# A minibinder at the strand edge of a DUF971 protein

We begin with a 70-residue minibinder that lays its first strand alongside a strand of its target, a DUF971 domain-containing protein from a Chloroflexota bacterium. Two more strands and a helix cover the neighbouring surface.

Here is the target: MEITWEDGSKSTYTGEQLRWACPCAECRGEAGMQGRLARVQTLSPAELRVHDVTLVGQYALQIAFESGHATGIYTFSLLKRLMA

And here is the starting binder: QKWRLRLILRNKRGDIYIFEIYTPDADTGRFDLRILSERDGKERKIYEGDYANAAEVNAARRAFRDLIRN

Co-folded model of the target and the binder:
Amino acid sequence: MEITWEDGSKSTYTGEQLRWACPCAECRGEAGMQGRLARVQTLSPAELRVHDVTLVGQYALQIAFESGHATGIYTFSLLKRLMA
Amino acid sequence: QKWRLRLILRNKRGDIYIFEIYTPDADTGRFDLRILSERDGKERKIYEGDYANAAEVNAARRAFRDLIRN
Repeated sequence: MEITWEDGSKSTYTGEQLRWACPCAECRGEAGMQGRLARVQTLSPAELRVHDVTLVGQYALQIAFESGHATGIYTFSLLKRLMA
Repeated sequence: QKWRLRLILRNKRGDIYIFEIYTPDADTGRFDLRILSERDGKERKIYEGDYANAAEVNAARRAFRDLIRN
């Protein structure tokens, strides 16, 4: 996955980068609870392989992984901050 | 904020396709979808269309993906 920004900069994202950066409540944790990704050191190949990418309006991407994990909504602001 | 999204697909035969979606037009709200074929580092546009909203461009992209995948 690649994104070119208005300033002409380009970001390239691997499935691994996206999976470890998943912003959903399960992955990152909320309300003082540690997220699932903070408790693991490795993920299966299927957890790291992107299955599909879906536009959410004009502000975000929903990323589905081949493992079935699809709860991450990545705003374009978040994606720009990842600087991949 | 303006962006160009590029999604790269390799089919079972090893052919490479690129799906491009741009920030929607500020005046119309329509999304542009381009599909390119890549060979030897050269990209050739094979399709361009525009769609009324994100749901329609998502559906169109998936339909083309399913055709290319086979």

The binder's Lys2, Arg4 and Arg6 make backbone hydrogen bonds with the target's Glu6, Thr4 and Glu2. Binder Trp3, Ile21, Phe31 and Asn58 gather around target Leu55, while the helix offers Arg61, Arg62 and Arg65 to target Asp52.

All our structures and outcomes are predictions about the interface, untested by experiment. Each variant edits the best binder so far, which we call the reference, and is compared with it.

## Lysine 2 to leucine, arginine 65 to histidine, arginine 69 to leucine

This variant comes out behind in the prediction. Binder Leu2 trades a backbone bond with target Glu6 for packing against Ile3 and Phe76, and its neighbour Trp3 lets go of target Leu55 and Gln58. Position 65 loses its salt bridge to target Asp52, while 69 has no lasting contact either way. We cannot separate their effects.

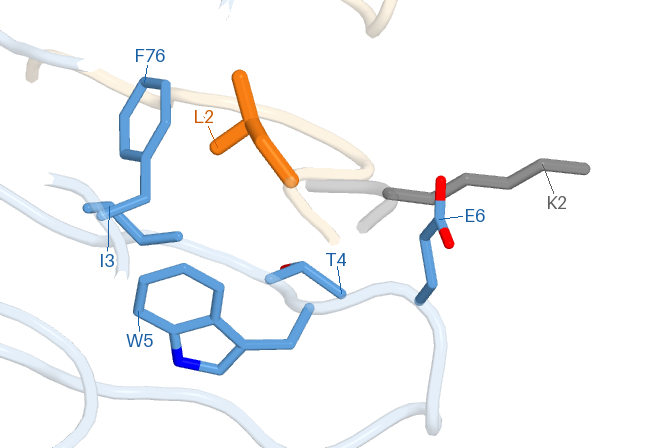
Lysine 2 to leucine, with the old side chain gray, the new one orange, and target residues including Ile3, Glu6 and Phe76 blue. In every panel, a dashed line is a polar contact in that particular model; only those that persist from model to model count as bonds in the text.

## Phenylalanine 31 to asparagine

Computed binding goes down. The ring rests against target Leu55 and Gln58, whereas asparagine only grazes Leu55. A small polar side chain is probably poor cover for that hydrophobic spot.

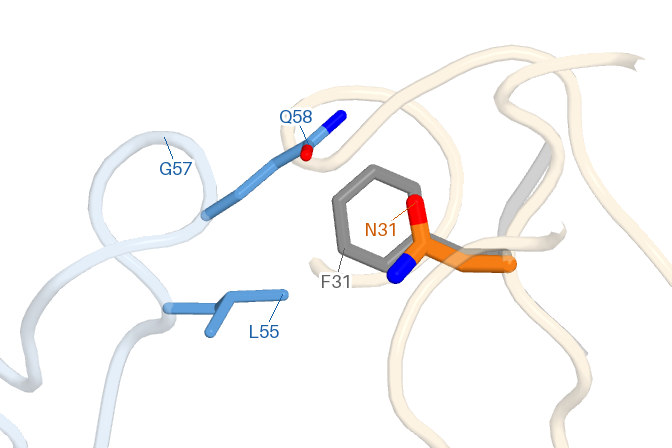
Phenylalanine 31 to asparagine, beside target Leu55, Gly57 and Gln58.

## Leucine 7 to phenylalanine

Here the edit is expected to hurt. Both side chains pack against target Met1 and Val53. Elsewhere, the salt bridge to target Glu2 passes from binder Arg6 to Arg4, and binder Arg62 loses its bridge to target Asp52. The local packing offers no explanation.

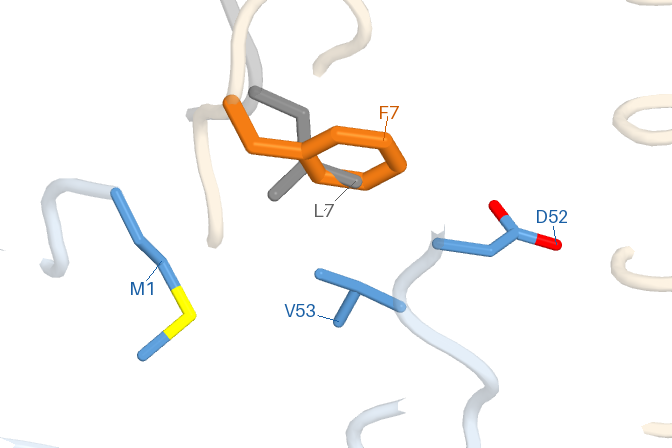
Leucine 7 to phenylalanine, near target Met1, Asp52 and Val53.

## Tryptophan 3 to leucine, isoleucine 8 to proline, arginine 61 to lysine

This combination is predicted to be advantageous, and it becomes the reference. Binder Leu3 keeps target Trp5 and Phe76, gives up Leu55 and Gln58, and adds Ile3, perhaps fitting that hydrophobic patch more neatly. Binder Pro8 just brushes target Met1. Lys61 preserves the binder's salt bridge to target Asp52 and hydrogen bond to the Val53 backbone. No single edit can claim the gain.

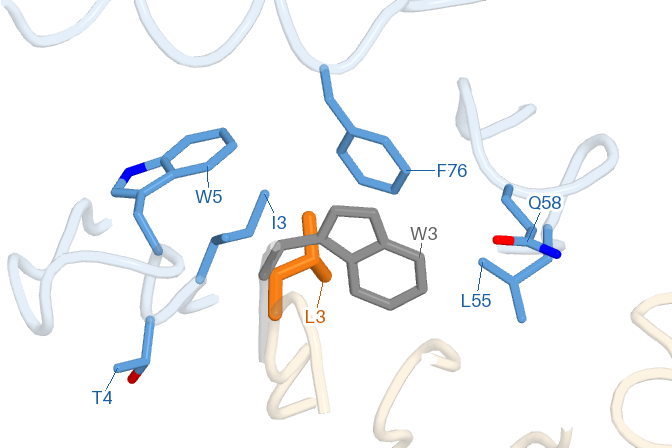
Tryptophan 3 to leucine, among target Ile3, Trp5, Leu55, Gln58 and Phe76.

## Proline 24 to leucine, phenylalanine 31 to asparagine, valine 57 to histidine

Computed binding drops sharply. Binder Leu24 loses the proline's contact with target Gln58, Asn31 only skims target Leu55 and Gln58, and binder His57 loses the valine's faint touch on target Leu55. Together, they seem to uncover this part of the target.

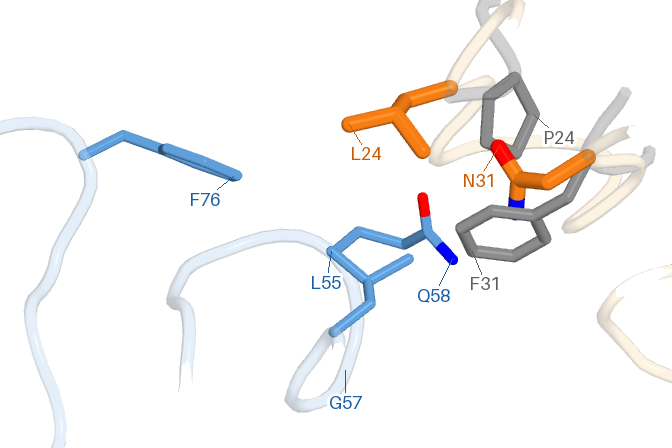
Phenylalanine 31 to asparagine and proline 24 to leucine, near target Leu55 and Gln58.

## Lysine 2 to tyrosine, leucine 3 to serine, arginine 62 to glutamate

These edits are predicted to be damaging. Binder Tyr2 takes over packing against target Trp5 and Phe76, while Ser3 hydrogen-bonds to target Thr4 instead. On the binder's helix, Glu62 replaces a salt bridge with a negative charge beside target Asp52, which probably repels it.

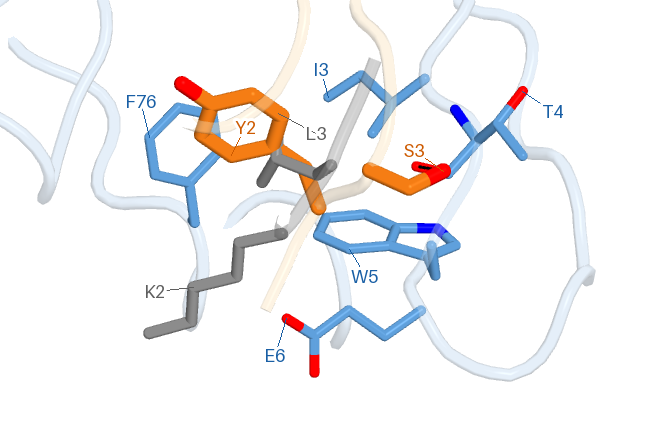
Leucine 3 to serine and lysine 2 to tyrosine, by target Thr4, Trp5 and Phe76.

## Leucine 5 to arginine, leucine 7 to tyrosine, threonine 23 to glutamine

The prediction puts this variant far behind. It cannot be placed reliably, so we have only the old contacts to go on. The two leucines cover target Met1, Val53 and Leu61, and the threonine lightly touches Leu55. Putting a charge into that hydrophobic surface is one plausible problem.

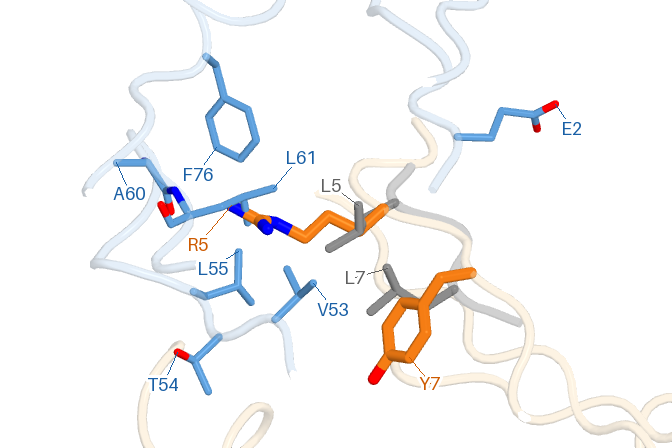
Leucine 5 to arginine and leucine 7 to tyrosine, overlaid on the earlier pose near target Val53, Leu55 and Leu61.

## Leucine 5 to phenylalanine, isoleucine 21 to asparagine, arginine 62 to leucine

Together these are expected to hurt badly, and again no trustworthy pose emerges. In the reference, the leucine meets target Met1 and Leu61, the isoleucine meets Leu55, and the arginine pairs with Asp52. Added bulk, added polarity and lost charge could each contribute.

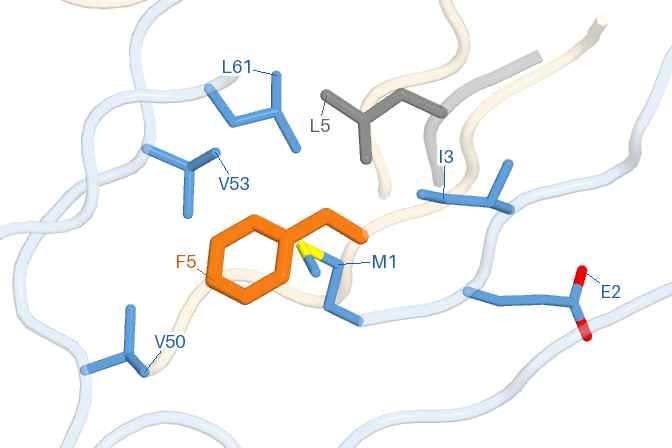
Leucine 5 to phenylalanine, overlaid on the earlier pose near target Met1, Ile3, Val53 and Leu61.

## Arginine 4 to asparagine, asparagine 58 to histidine, arginine 62 to lysine

Computed binding falls steeply, and the placement is too uncertain to read new contacts. The edits remove the charge that pairs with target Glu2, replace an asparagine bonded to the target's Leu55 backbone, and alter a partner of Asp52. Any of these might matter.

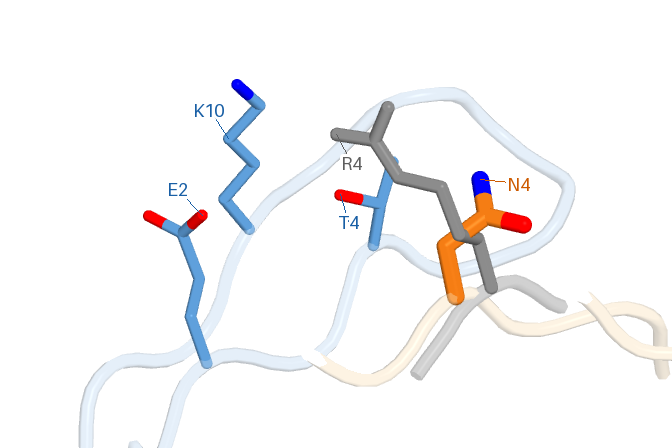
Arginine 4 to asparagine, with target Glu2, Thr4 and Lys10.

## Lysine 2 to leucine

On its own, this edit comes out behind in the prediction. Binder Leu2 leaves its backbone bond with target Glu6 to settle against Ile3, Trp5 and Phe76, and binder Leu3 loses target Phe76. A second hydrophobic side chain appears to compete with position 3 and rearrange the binder's tip.

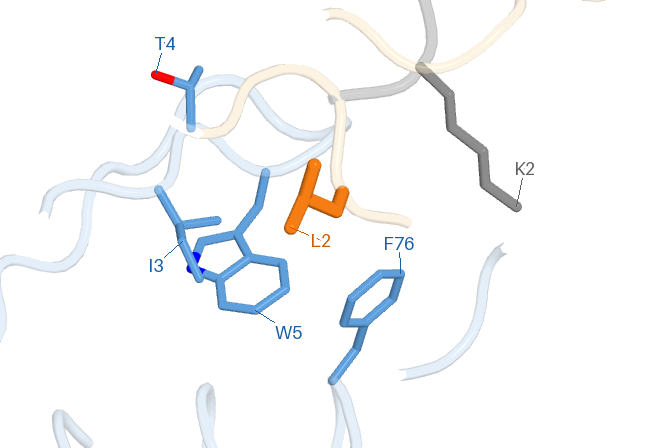
Lysine 2 to leucine, with the old binder overlaid on the new pose by target Ile3, Trp5 and Phe76.

## Threonine 28 to serine, phenylalanine 31 to arginine

This pair is predicted to be damaging. Binder Ser28 gains only a glancing contact with target Gln58. The new arginine still lies against target Leu55 and bonds to the Gly57 backbone, but binder positions 31 and 24 both stop packing against Gln58. The hydrogen bond apparently does not compensate.

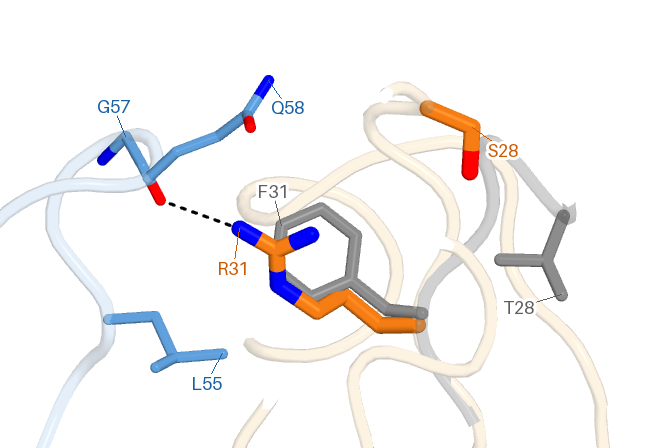
Phenylalanine 31 to arginine and threonine 28 to serine, near target Leu55, Gly57 and Gln58.

## Leucine 5 to glutamate, arginine 6 to lysine, phenylalanine 31 to tyrosine

We see a large fall in computed binding, and the pose moves. Binder Glu5 leaves target Met1 and Leu61 for Val53, close to the like charge of Asp52. Binder Lys6 loses the backbone pairing with target Glu2, and Tyr31 swaps target Gln58 for a bond to the Gly57 backbone. A charge on the strand's hydrophobic face may be unsettling it.

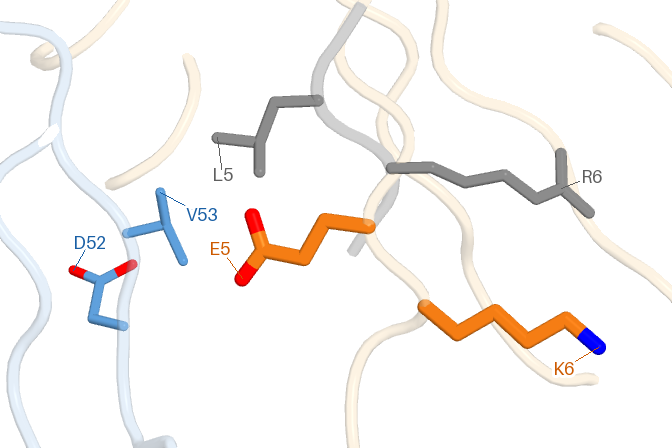
Leucine 5 to glutamate and arginine 6 to lysine, with the old binder overlaid on the new pose near target Asp52 and Val53.

## Arginine 4 to glutamate, phenylalanine 31 to leucine, arginine 62 to methionine

This set is predicted to be very damaging. Binder Glu4 keeps its backbone bond with target Thr4, but the salt bridges from positions 4 and 62 to target Glu2 and Asp52 disappear. Binder Leu31 hardly reaches target Leu55. Charge pairing and packing both seem to suffer.

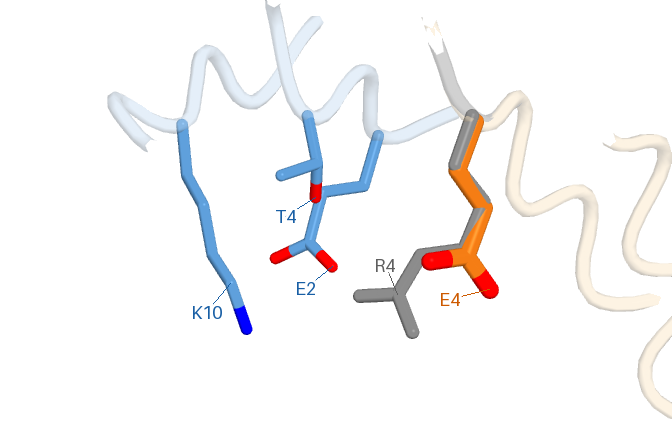
Arginine 4 to glutamate, with target Glu2, Thr4 and Lys10.

## Leucine 9 to valine

Computed binding goes up, and we carry this edit forward. Neither side chain holds a contact with the target, and binder Lys2 even loses its backbone bond with target Glu6. Valine generally suits strands, but the contacts do not explain the gain.

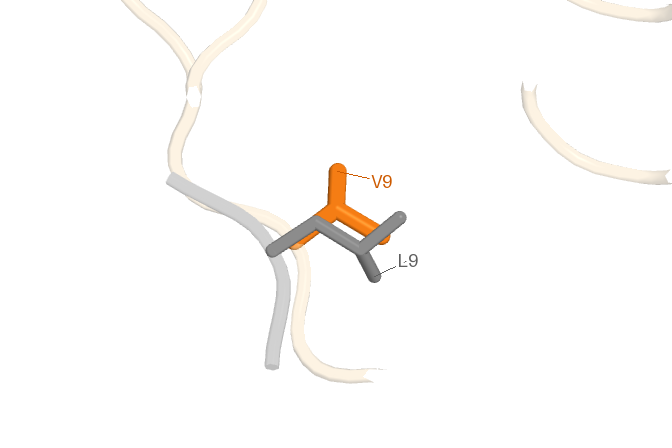
Leucine 9 to valine, with no target residue near enough to draw.

## Lysine 2 to leucine, isoleucine 16 to leucine, proline 24 to isoleucine

This trio is expected to hurt. Binder Leu2 takes target Ile3 and Phe76 away from binder Leu3, suggesting the same competition as before. Position 24 loses target Gln58, and 16 stays out of the interface.

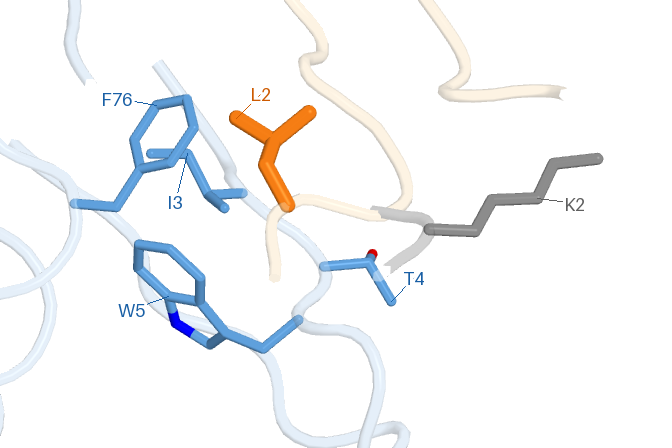
Lysine 2 to leucine, with the old binder overlaid on the new pose beside target Ile3, Thr4, Trp5 and Phe76.

## Leucine 3 to histidine, isoleucine 21 to valine

In the prediction, this variant trails the reference. Binder His3 retains target Trp5 and Phe76 but loses Ile3, while binder Val21 still meets target Leu55. One more polar side chain and one smaller one probably cover these hydrophobic surfaces less well.

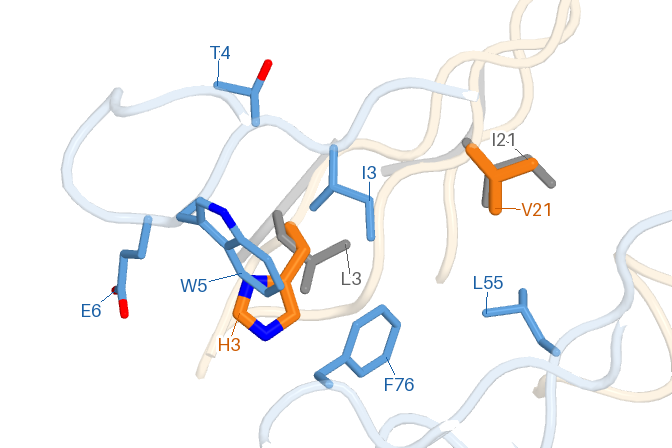
Leucine 3 to histidine and isoleucine 21 to valine, among target Ile3, Trp5, Leu55 and Phe76.

## Leucine 7 to phenylalanine, arginine 65 to histidine

This pair comes out ahead in the prediction and becomes the reference. Binder Phe7 keeps target Met1 and Val53. The histidine gives up a salt bridge but packs against target His51 and Asp52, retaining the bond to the His51 backbone. Binder Gln1 also gains a backbone bond with target Glu6, and binder Leu5 reaches target Val53. Notice that both edits appeared in losing variants, so their effect may depend on each other or on the surrounding sequence.

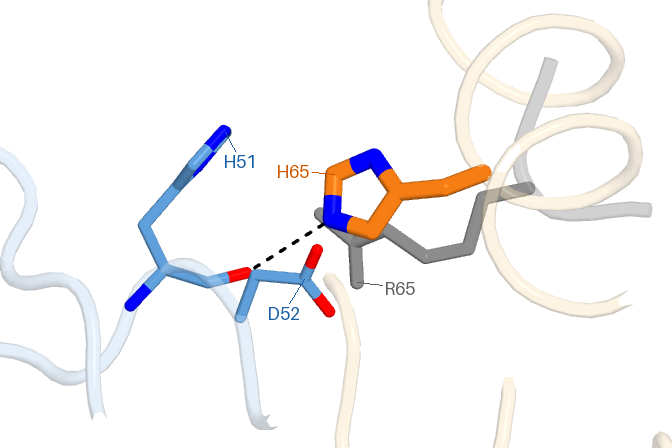
Arginine 65 to histidine, beside target His51 and Asp52.

## Arginine 6 to leucine

This single edit is expected to hurt a great deal. The backbone bond with target Glu2 survives, but binder Gln1 and Leu5 lose target Glu6 and Val53, even as the helix gains packing against target Leu55. Removing a positive charge near Glu2 may matter, though the contacts hardly explain so large an effect.

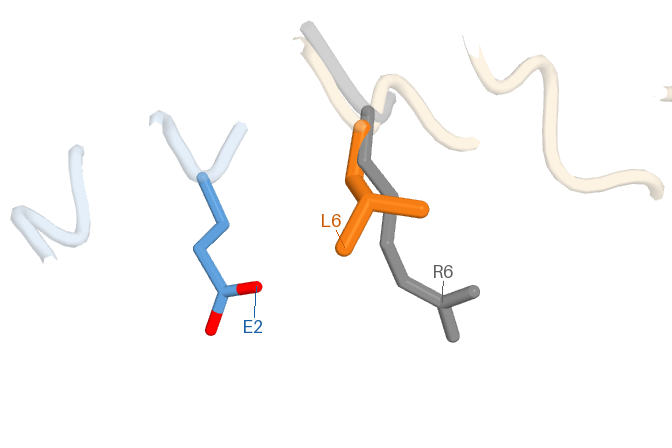
Arginine 6 to leucine, next to target Glu2.

## What this target wants

Our best design is the last reference, predicted to bind far better than the start. It carries tryptophan 3 to leucine, leucine 7 to phenylalanine, isoleucine 8 to proline, leucine 9 to valine, arginine 61 to lysine and arginine 65 to histidine, and its interface is modelled with confidence.

Here is its sequence: QKLRLRFPVRNKRGDIYIFEIYTPDADTGRFDLRILSERDGKERKIYEGDYANAAEVNAAKRAFHDLIRN

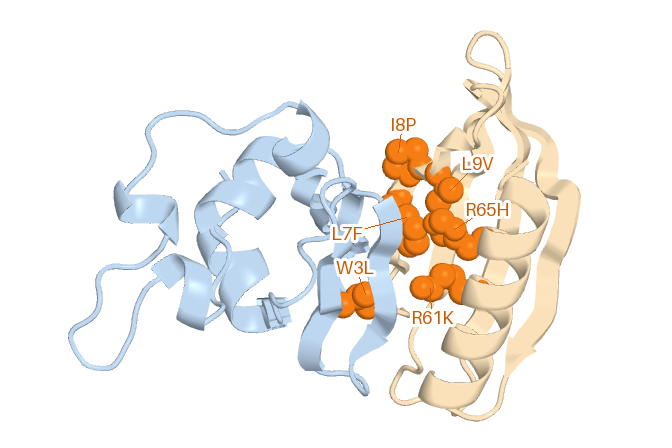
The final complex, with the target pale blue, the binder pale orange, and side chains that differ from the start as orange spheres.

So what do the predictions favor? First, a binder strand paired with the target's backbone, with two distinct faces. Binder Leu3, Leu5 and Phe7 cover the hydrophobic surface of target Met1, Ile3, Trp5, Val53, Leu61 and Phe76, while binder Arg4 and Arg6 keep positive charge near target Glu2.

Second, they favor close packing around target Leu55 and Gln58 from binder Ile21, Pro24 and Phe31, with binder Asn58 bonding to the target's backbone. Third, they favor positive charge facing target Asp52, supplied by binder Lys61 with His65 packed alongside. Away from the contacts, they prefer valine to leucine at binder position 9.

They disfavor a large hydrophobic residue at binder position 2, asparagine at 31 and leucine at 6. With less certainty, because these edits came in groups, they also suggest avoiding polar residues at 3, charge at 5, and acidic side chains facing the target's Glu2 or Asp52.